The target is a DUF2147 domain-containing protein from Oceanospirillales.

Target sequence: MIKHTDSVKAGLYCAFTSAVFSALMAPSSYGASGIDGLWDILDDTGTLDTTLHIYQRGDTHQFEGKAVILHRPQDQGAICSGCSGERYNQPIKGMIVLENMEKSPKRNAWYGRVLDPESGKTYSARLVSTNDNNALELCVYIATDRFCLSRQTWTRSKFTLPEG

Starting nanobody, numbered sequentially along the chain: QVQLQESGGGLVQAGDSLRLSCAASGRTSGLNSMGWFRQAPGKEREFVAASERTDLIADSVKGRFTISRNNAKNTVYLQMNSLKPEDTAVYYCVASAGSNQFRISSFENLVYWGQGTQVTVSS

A model of the two together, with the target as the first chain:
């Protein structure tokens, strides 16, 4: 009787498992990985400033971003003296500067928080994947993403994760 | 640094019009956008209007408020018509650096705020 129930459950799960696997593996999960990877930030002269590593936080639906490479010589050894908590006086290299990024259910966009390591202040952020997932469009905002206080385009990096 | 100075606030009656001005001074060459937020007593600061590539107006004031900008003077204006008591607030000018100044390793001066100007609308 229990084995019959398991067999019927397994059979139903095979049919529902295909549908459930399709739903569980739906584009939303794949779309959530659309911002992960290494991303280059250029300064206003077109020179490399920073490379971010965006990754999914464990088994959550949230993404984080670390400043894994600071390209400018004057930035080596920079710390966040304005940060609070665990980031207080910590090196900016390796710091999580993008937090709680979650995929919108209705848009190809991710929403969360971005840290200004110079001041320790955070802002709202929207990322949109563009250029066949080779670029991210950043909007920094306070009240509404209809008004971006800052806009940038980040490009998928050719660098690899540094050893360590 | 950029300093923002609001002017044009005051006490008016419902139905009146008022024009706010905000002049930017200092290192203004990198500014991309200018706009207005307001904060009523006991409420969070809320978006009113902004001028960038296109003008953006909050739904709560659409049709009554308009925004304009004089780029040569680095000045933004908020024309407020048909004022209501619920428009009573401190109005803050805001200015943002363009995308060219947003860098992870140097975020300072991303957004600048004015000191605010009081608008009071009596019935």
């Amino acid at each position: 009787m229990i084995k019959h129930t398991d067999s019927v459950k397994a059979g139903l799960y095979c049919a529902f498992t295909s549908a459930v696997f399709s739903a569980l593996m739906a584009p939303s999960s794949y779309g959530a990985s659309g911002i992960d990877g290494l991303w280059d930030i250029l300064d206003d002269t077109g020179t490399l400033d920073t490379t971010l590593h965006i990754y999914q936080r464990g088994d959550t639906h949230q993404f984080e971003g670390k400043a894994v490479i600071l390209h400018r010589p004057q930035d080596q050894g920079a710390i966040c003296s304005g940060c609070s908590g665990e980031r207080y006086n910590q090196p900016i290299k390796g710091m999580i500067v993008l937090e709680n990024m979650e995929k919108s259910p209705k848009r190809n966009a991710w929403y969360g928080r971005v840290l200004d390591p110079e001041s320790g202040k955070t802002y709202s952020a929207r990322l949109v994947s563009t250029n066949d997932n080779n670029a991210l469009e950043l909007c920094v905002y306070i009240a509404t993403d209809r008004f971006c206080l800052s806009r940038q385009t980040w490009t998928r990096s050719k660098f690899t994760l540094p050893e360590g | 640094q950029v300093q923002l100075q609001e002017s044009g606030g005051g006490l008016v009656q419902a139905g009146d019009s008022l024009r706010l001005s905000c002049a930017a001074s200092g290192r203004t060459s990198g500014l991309n956008s200018m706009g207005w937020f307001r904060q009523a007593p006991g409420k969070e600061r809320e978006f009113v209007a902004a001028s960038e590539r296109t003008d953006l107006i909050a739904d709560s004031v659409k049709g009554r408020f308009t925004i304009s900008r004089n780029n040569a003077k680095n000045t933004v204006y908020l024309q407020m018509n048909s004022l209501k008591p619920e428009d009573t607030a401190v109005y803050y000018c805001v200015a943002s650096a363009g995308s060219n100044q947003f860098r992870i390793s140097s975020f300072e001066n991303l957004v600048y705020w004015g000191q605010g100007t009081q608008v009071t609308v009596s019935s």

All structures and binding outcomes here are computed predictions, untested by experiment.

Is the N32R/I104G variant predicted to bind the target more strongly? Yes, far more strongly, and it becomes the baseline. In CDR3, Ile104 packs against target Thr50, whereas Gly104 makes a backbone hydrogen bond to target Glu118. Glycine's flexibility may let the loop settle differently. In CDR1, Arg32 replaces a glancing contact with target Arg151 by a potentially repulsive one. Neither change is tested alone, so the credit cannot be assigned.

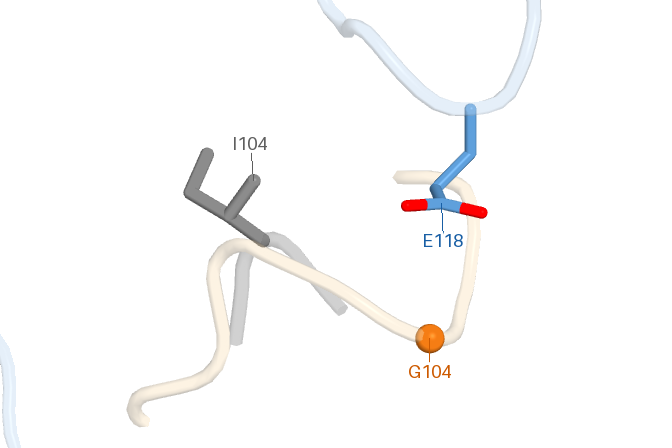
I104G near target Glu118, with the old binder overlaid on the new pose, the old side chain gray, the new orange and target residues blue. Dashes in these pictures mark polar contacts in a single prediction; the text counts only contacts that most of the models share.

Is S33T/N100T/F102W/F107I predicted to harm or help the complex? It harms it, and the baseline stays. Thr33 still packs on target Phe147, but Thr100 lacks the asparagine's hydrogen bonds to the backbone of target Leu42 and Thr153. Trp102 loses target Thr50 and Asp49, and Ile107 loses target Val114 and Ser150. The new contacts they make apparently do not compensate.

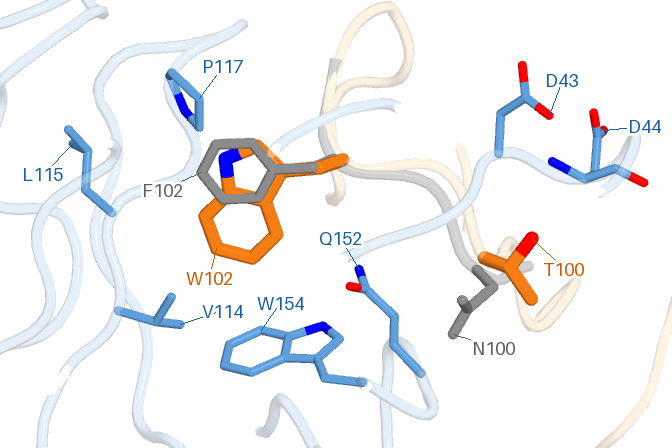
F102W and N100T with target Asp44, Val114, Pro117, Gln152 and Trp154.

Is S106P bad news for predicted binding? No, it is neutral, and the baseline stays. In CDR3, proline packs on target Glu118, which serine only grazes. Lost hydrogen bonds from binder Gln101 and Glu108 may offset that gain.

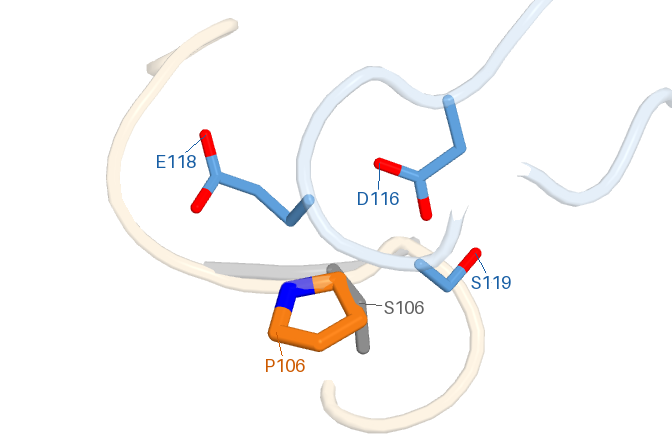
S106P beside target Asp116, Glu118 and Ser119.

Is L56E deleterious to modelled binding? No, it is advantageous and joins the baseline. Both side chains at this CDR2 position pack on target Arg146. A negative charge plausibly suits that positive neighbor better, although no salt bridge appears.

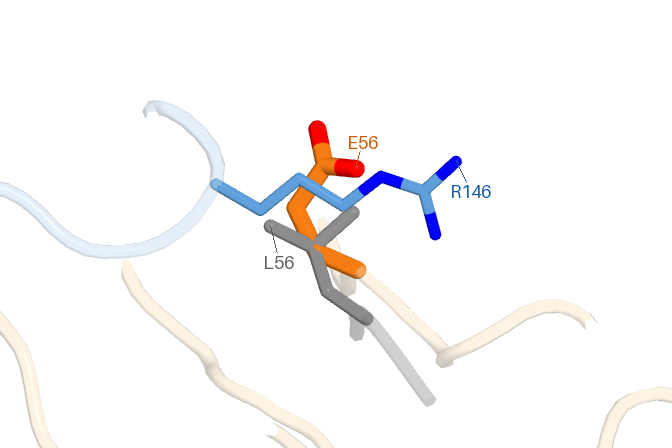
L56E beside target Arg146.

Could E52D cost the binder some of its predicted grip? No, the grip holds, and the baseline keeps Glu52. The shorter aspartate preserves the salt bridge from CDR2 to target Arg151, suggesting that either acid can reach.

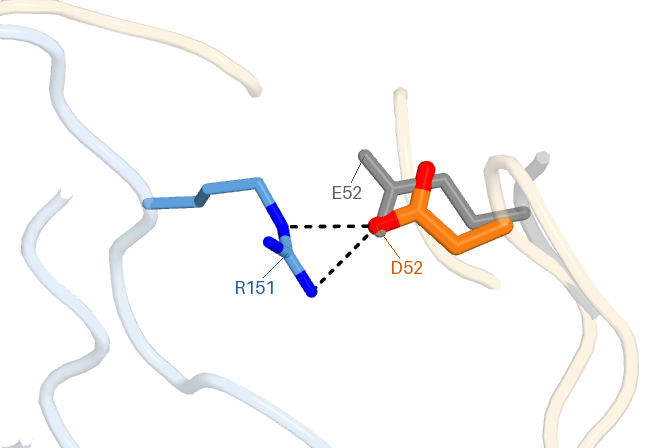
E52D beside target Arg151.

Is the E56Q/V94W/N100T/F102W variant predicted to bind more strongly? No, far more weakly, so it is dropped. In the baseline, Glu56 packs on target Arg146, Val94 on target Phe147, Asn100 bonds to the target backbone, and Phe102 fills a largely hydrophobic patch. The variant yields no reliable pose, so there are no new contacts to explain the loss. Crowding by tryptophan at 94 is only a guess.

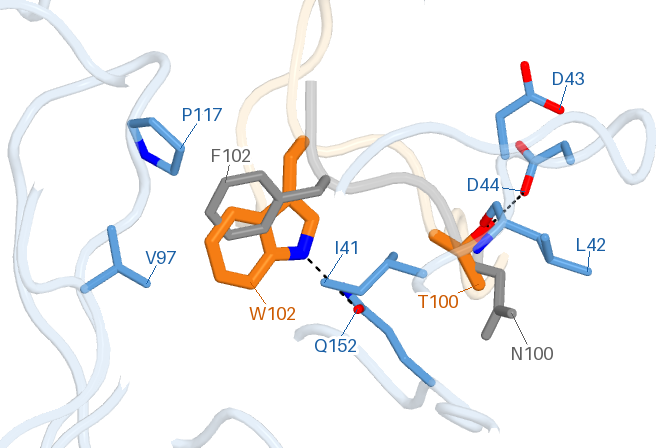
F102W and N100T with target Ile41, Leu42, Asp44, Val97 and Pro117.

Is E52Q/Q101L/G104K harmful or helpful to the modelled complex? Harmful, and the baseline stands. Gln52 gives up the salt bridge to target Arg151, though it bonds to the backbone of target Arg146 and Cys148. Leu101 trades target Asp43 for Val114. Lys104 loses the backbone bond to target Glu118 and hardly meets it despite their opposite charges. Either lost polar link could contribute.

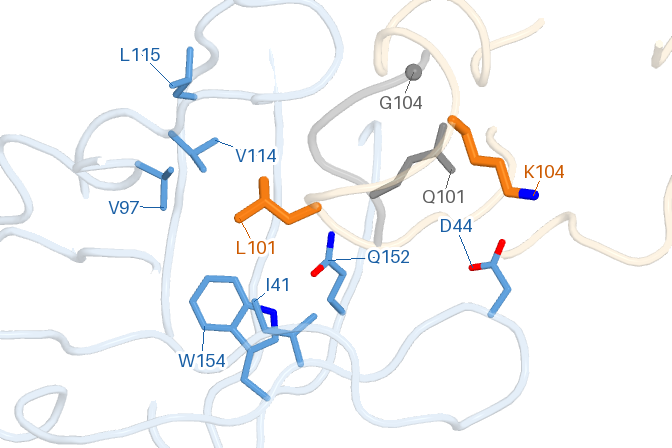
Q101L and G104K near target Asp44, Val114 and Gln152, with the old binder overlaid on the new pose.

Does N100Q/F107Y spell trouble for predicted binding? No, it makes little difference and is not kept. Gln100 retains the bonds to target Asp44 and Thr153 but loses the one to Leu42. Tyr107 still lies against target Asp116, Tyr123, Val140 and Ser150, leaving only Val114. Both changes conserve much of the original chemistry, which may explain the tolerance.

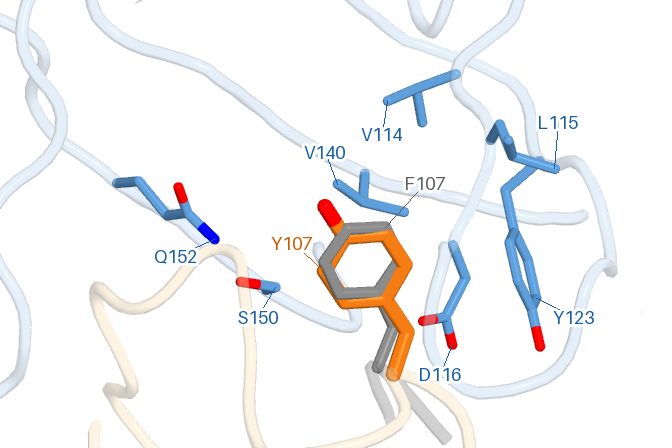
F107Y among target Val114, Asp116, Tyr123, Val140 and Ser150.

Is S29V/G98R/N100Q predicted to be deleterious to binding? No, it is advantageous and becomes the baseline. Position 29 makes no lasting contact before or after, and Arg98, like the glycine, only skims target Asp44. Gln100 adds packing on target Asp43 and Asp44. Arginine may complement these acids at a distance, but the contacts single out no cause, and N100Q has already appeared in a neutral pair.

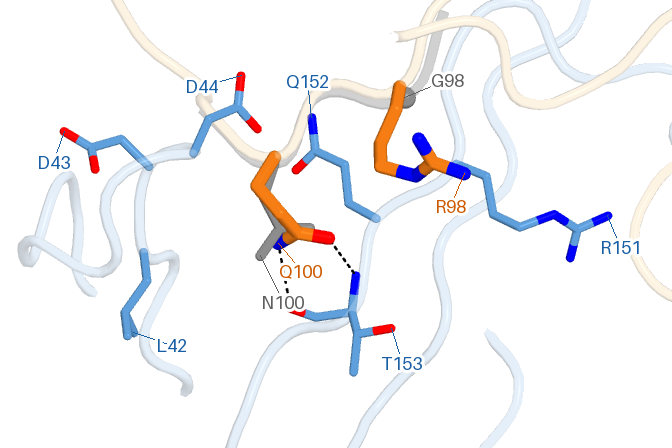
N100Q and G98R near target Asp43, Asp44, Gln152 and Thr153.

Could R32V/S96Y/R103H/E108W loosen the predicted grip? Yes, greatly, and the baseline stays. The binder adopts a different pose. Val32 and His103 lose steady contact, removing Arg32's bond to target Cys148 and Arg103's salt bridges to target Asp75 and Glu118. Tyr96 lacks the serine's bond to the Cys148 backbone. Trp108 abandons a salt bridge with target Lys121 and settles near target Asp75 and Ile92, apparently a poor exchange for the charge pairs.

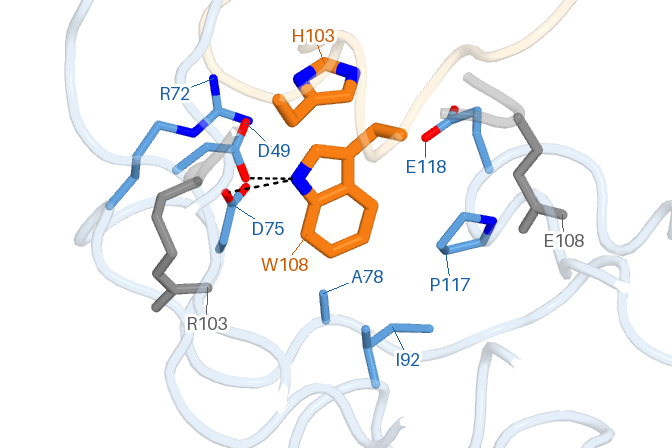
E108W and R103H near target Asp49, Asp75, Ile92 and Glu118, with the old binder overlaid on the new pose.

Is the L31I/I57Y/S106P variant expected to bind more strongly? Yes, and it is carried forward. Position 31 still has no steady partner, Tyr57 keeps the isoleucine's backbone bond to target Arg146, and Pro106 again packs on target Glu118. Proline may stiffen the loop, but it was neutral alone on an earlier baseline, so the contacts leave this gain largely unexplained.

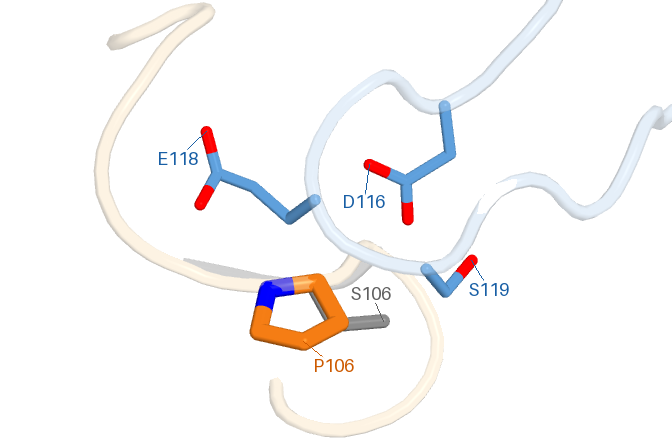
S106P with target Asp116, Glu118 and Ser119.

Does Y57Q/Q101K/F102R harm or help the predicted complex? It harms it badly and is discarded. Gln57 keeps the backbone bond to target Arg146, but the pose shifts and Lys101 leaves target Asp43. Arg102 forfeits the phenylalanine's packing on target Ile41, Thr50, Val97 and Pro117, making just a backbone bond to target Arg72. A charged side chain probably suits that greasy patch poorly.

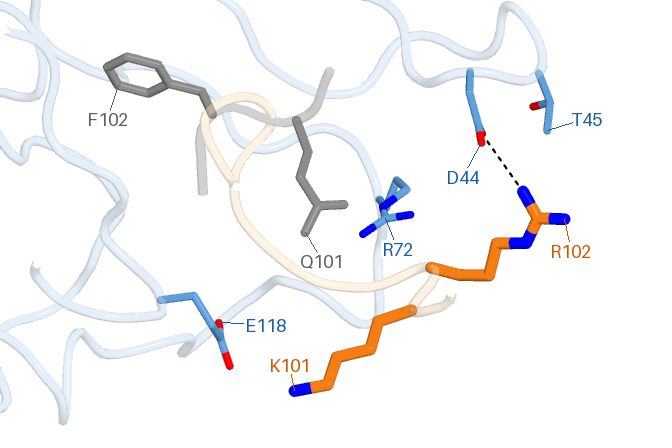
F102R and Q101K near target Asp44, Thr45, Arg72 and Glu118, with the old binder overlaid on the new pose.

Is E52T/F102M/F107W bad news for modelled binding? Yes, it suffers severely, and the baseline remains. Thr52 cannot form the salt bridge to target Arg151, and Met102 makes no stable contact. As the pose shifts, Trp107 moves from target Tyr123 and Val140 into the patch that binder Phe102 occupied. One large ring seems unable to do the work of two in separate sites.

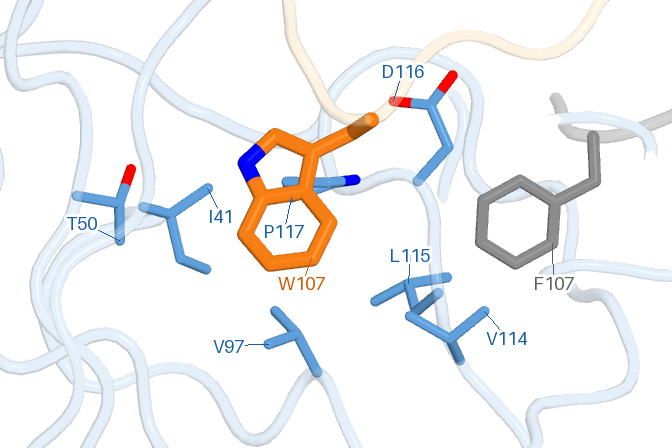
F107W among target Ile41, Thr50, Val97, Val114 and Pro117, with the old binder overlaid on the new pose.

Is R32E/A58G/P106V/L110W deleterious to computed binding? Yes, and it is set aside. Glu32 turns a like-charge pairing with target Arg151 into a salt bridge, but loses the bond to target Cys148. Val106 gives up proline's packing on target Glu118, while positions 58 and 110 remain marginal contacts. An attractive new charge pair evidently does not guarantee a better design.

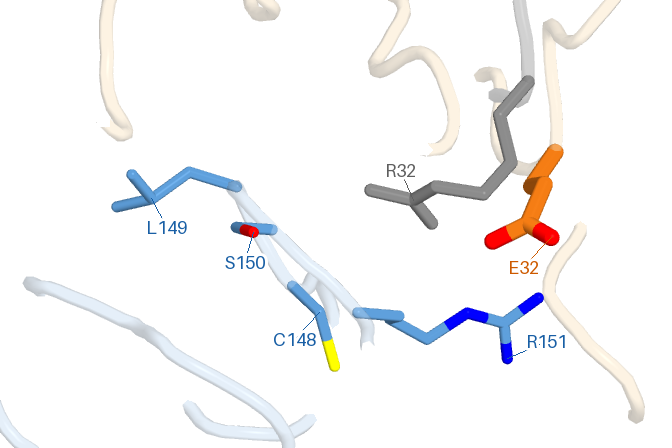
R32E beside target Cys148, Ser150 and Arg151.

Could A97L/Q101G/F107Y/V111I cost the binder some predicted grip? No, the grip tightens, and this becomes the baseline. Gly101 trades packing on target Asp43 for backbone bonds to target Leu42 and Gln152, perhaps because losing the side chain allows a closer approach. Ile111 keeps target Leu149 and also reaches Phe147. Tyr107 exchanges target Val114 for Ser150, and Leu97 brushes target Leu149. The gain belongs to the set as a whole.

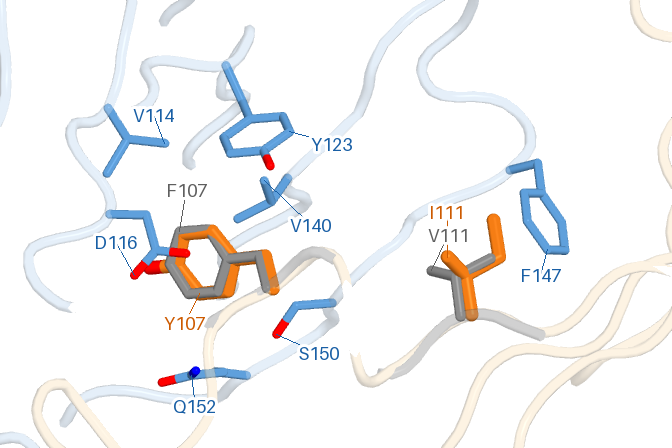
F107Y and V111I with target Asp116, Tyr123, Val140, Phe147 and Ser150.

Is the R32E variant predicted to bind more strongly? No, it appears comparable, so Arg32 stays. Glu32 packs on target Arg151 without a salt bridge this time, and binder Glu52 takes over the bond to the target Cys148 backbone. Charge at 32 seems to matter little, hinting that the other changes drove the earlier loss with R32E.

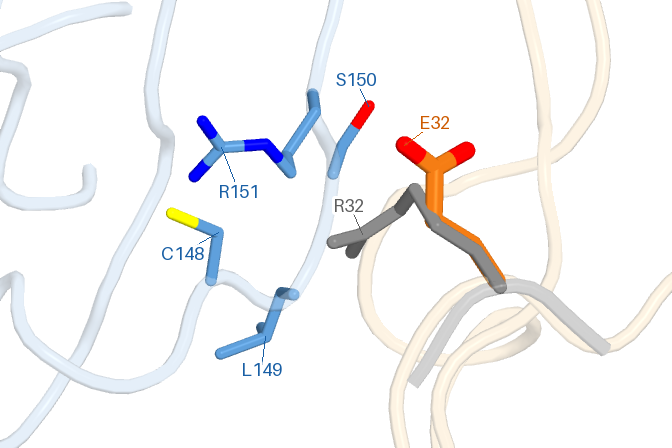
R32E with target Cys148, Leu149 and Arg151.

Is Q100T/G101S/F102W expected to harm or help the complex? It harms it, leaving the baseline in place. Thr100 and Ser101 bond around target Asp44, but the links to target Thr153 and Leu42 disappear. Trp102 occupies the same patch as phenylalanine, trading a backbone bond with target Asp49 for a bond to Thr50. The lost backbone links may outweigh the replacements.

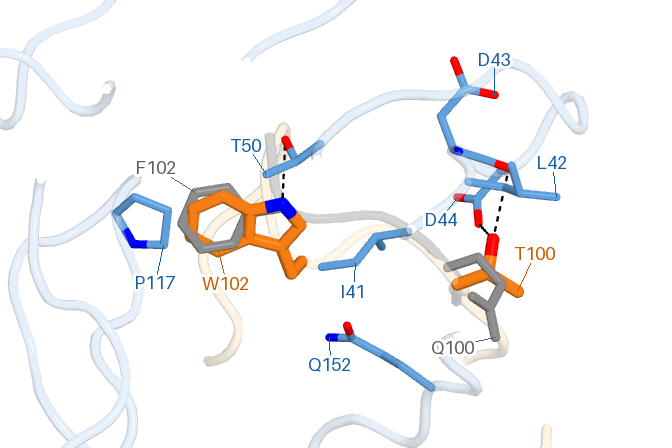
F102W and Q100T with target Ile41, Asp43, Asp44, Thr50 and Pro117.

Is L97S/P106D/I111L bad news for predicted binding? Yes, it suffers, and the changes are dropped. Ser97 and Leu111 keep their predecessors' contacts around target Leu149. Asp106, however, loses the packing on target Glu118 and puts a negative charge near target Asp116, making repulsion the likeliest explanation.

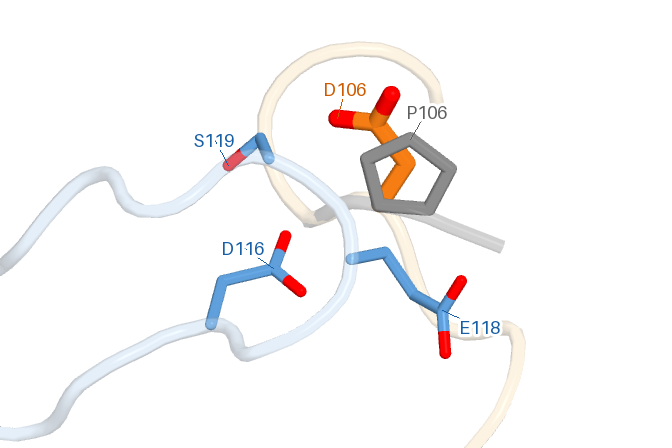
P106D beside target Asp116, Glu118 and Ser119.

The best design overall is the baseline reached with A97L/Q101G/F107Y/V111I, predicted to bind far better than the starting nanobody. It also carries S29V/L31I/N32R/L56E/I57Y/G98R/N100Q/I104G/S106P.

Final sequence: QVQLQESGGGLVQAGDSLRLSCAASGRTVGIRSMGWFRQAPGKEREFVAASERTDEYADSVKGRFTISRNNAKNTVYLQMNSLKPEDTAVYYCVASLRSQGFRGSPYENLIYWGQGTQVTVSS

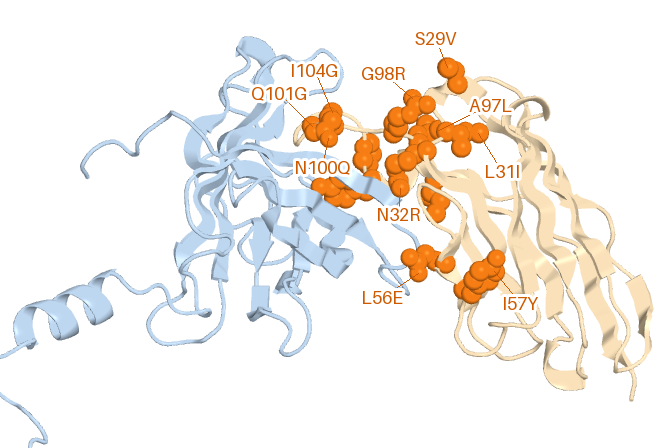
The final complex, with the target pale blue, the binder pale orange and side chains that differ from the start as orange spheres.

The predictions favor an interface carried mainly by CDR3, though most of the evidence comes from grouped changes. Binder position 102 appears to want phenylalanine against target Ile41, Val97 and Pro117, and 107 wants phenylalanine or tyrosine against target Tyr123 and Val140. Glycines at 101 and 104 accompany backbone bonds to the target, asparagine or glutamine at 100 reaches target Thr153, and proline fits at 106. Binder Phe37, Phe47, Val94 and Ile111 give target Phe147 hydrophobic partners.

Around this core, the predictions favor complementary charges: acids at binder 52 and 56 for target Arg151 and Arg146, Arg103 for target Asp75 and Glu118, and Glu108 for target Lys121. Position 32 tolerates either charge. They disfavor designs that replace Phe102, remove the acid at 52, put threonine at 100 or an acid at 106, or introduce tryptophan at the interface.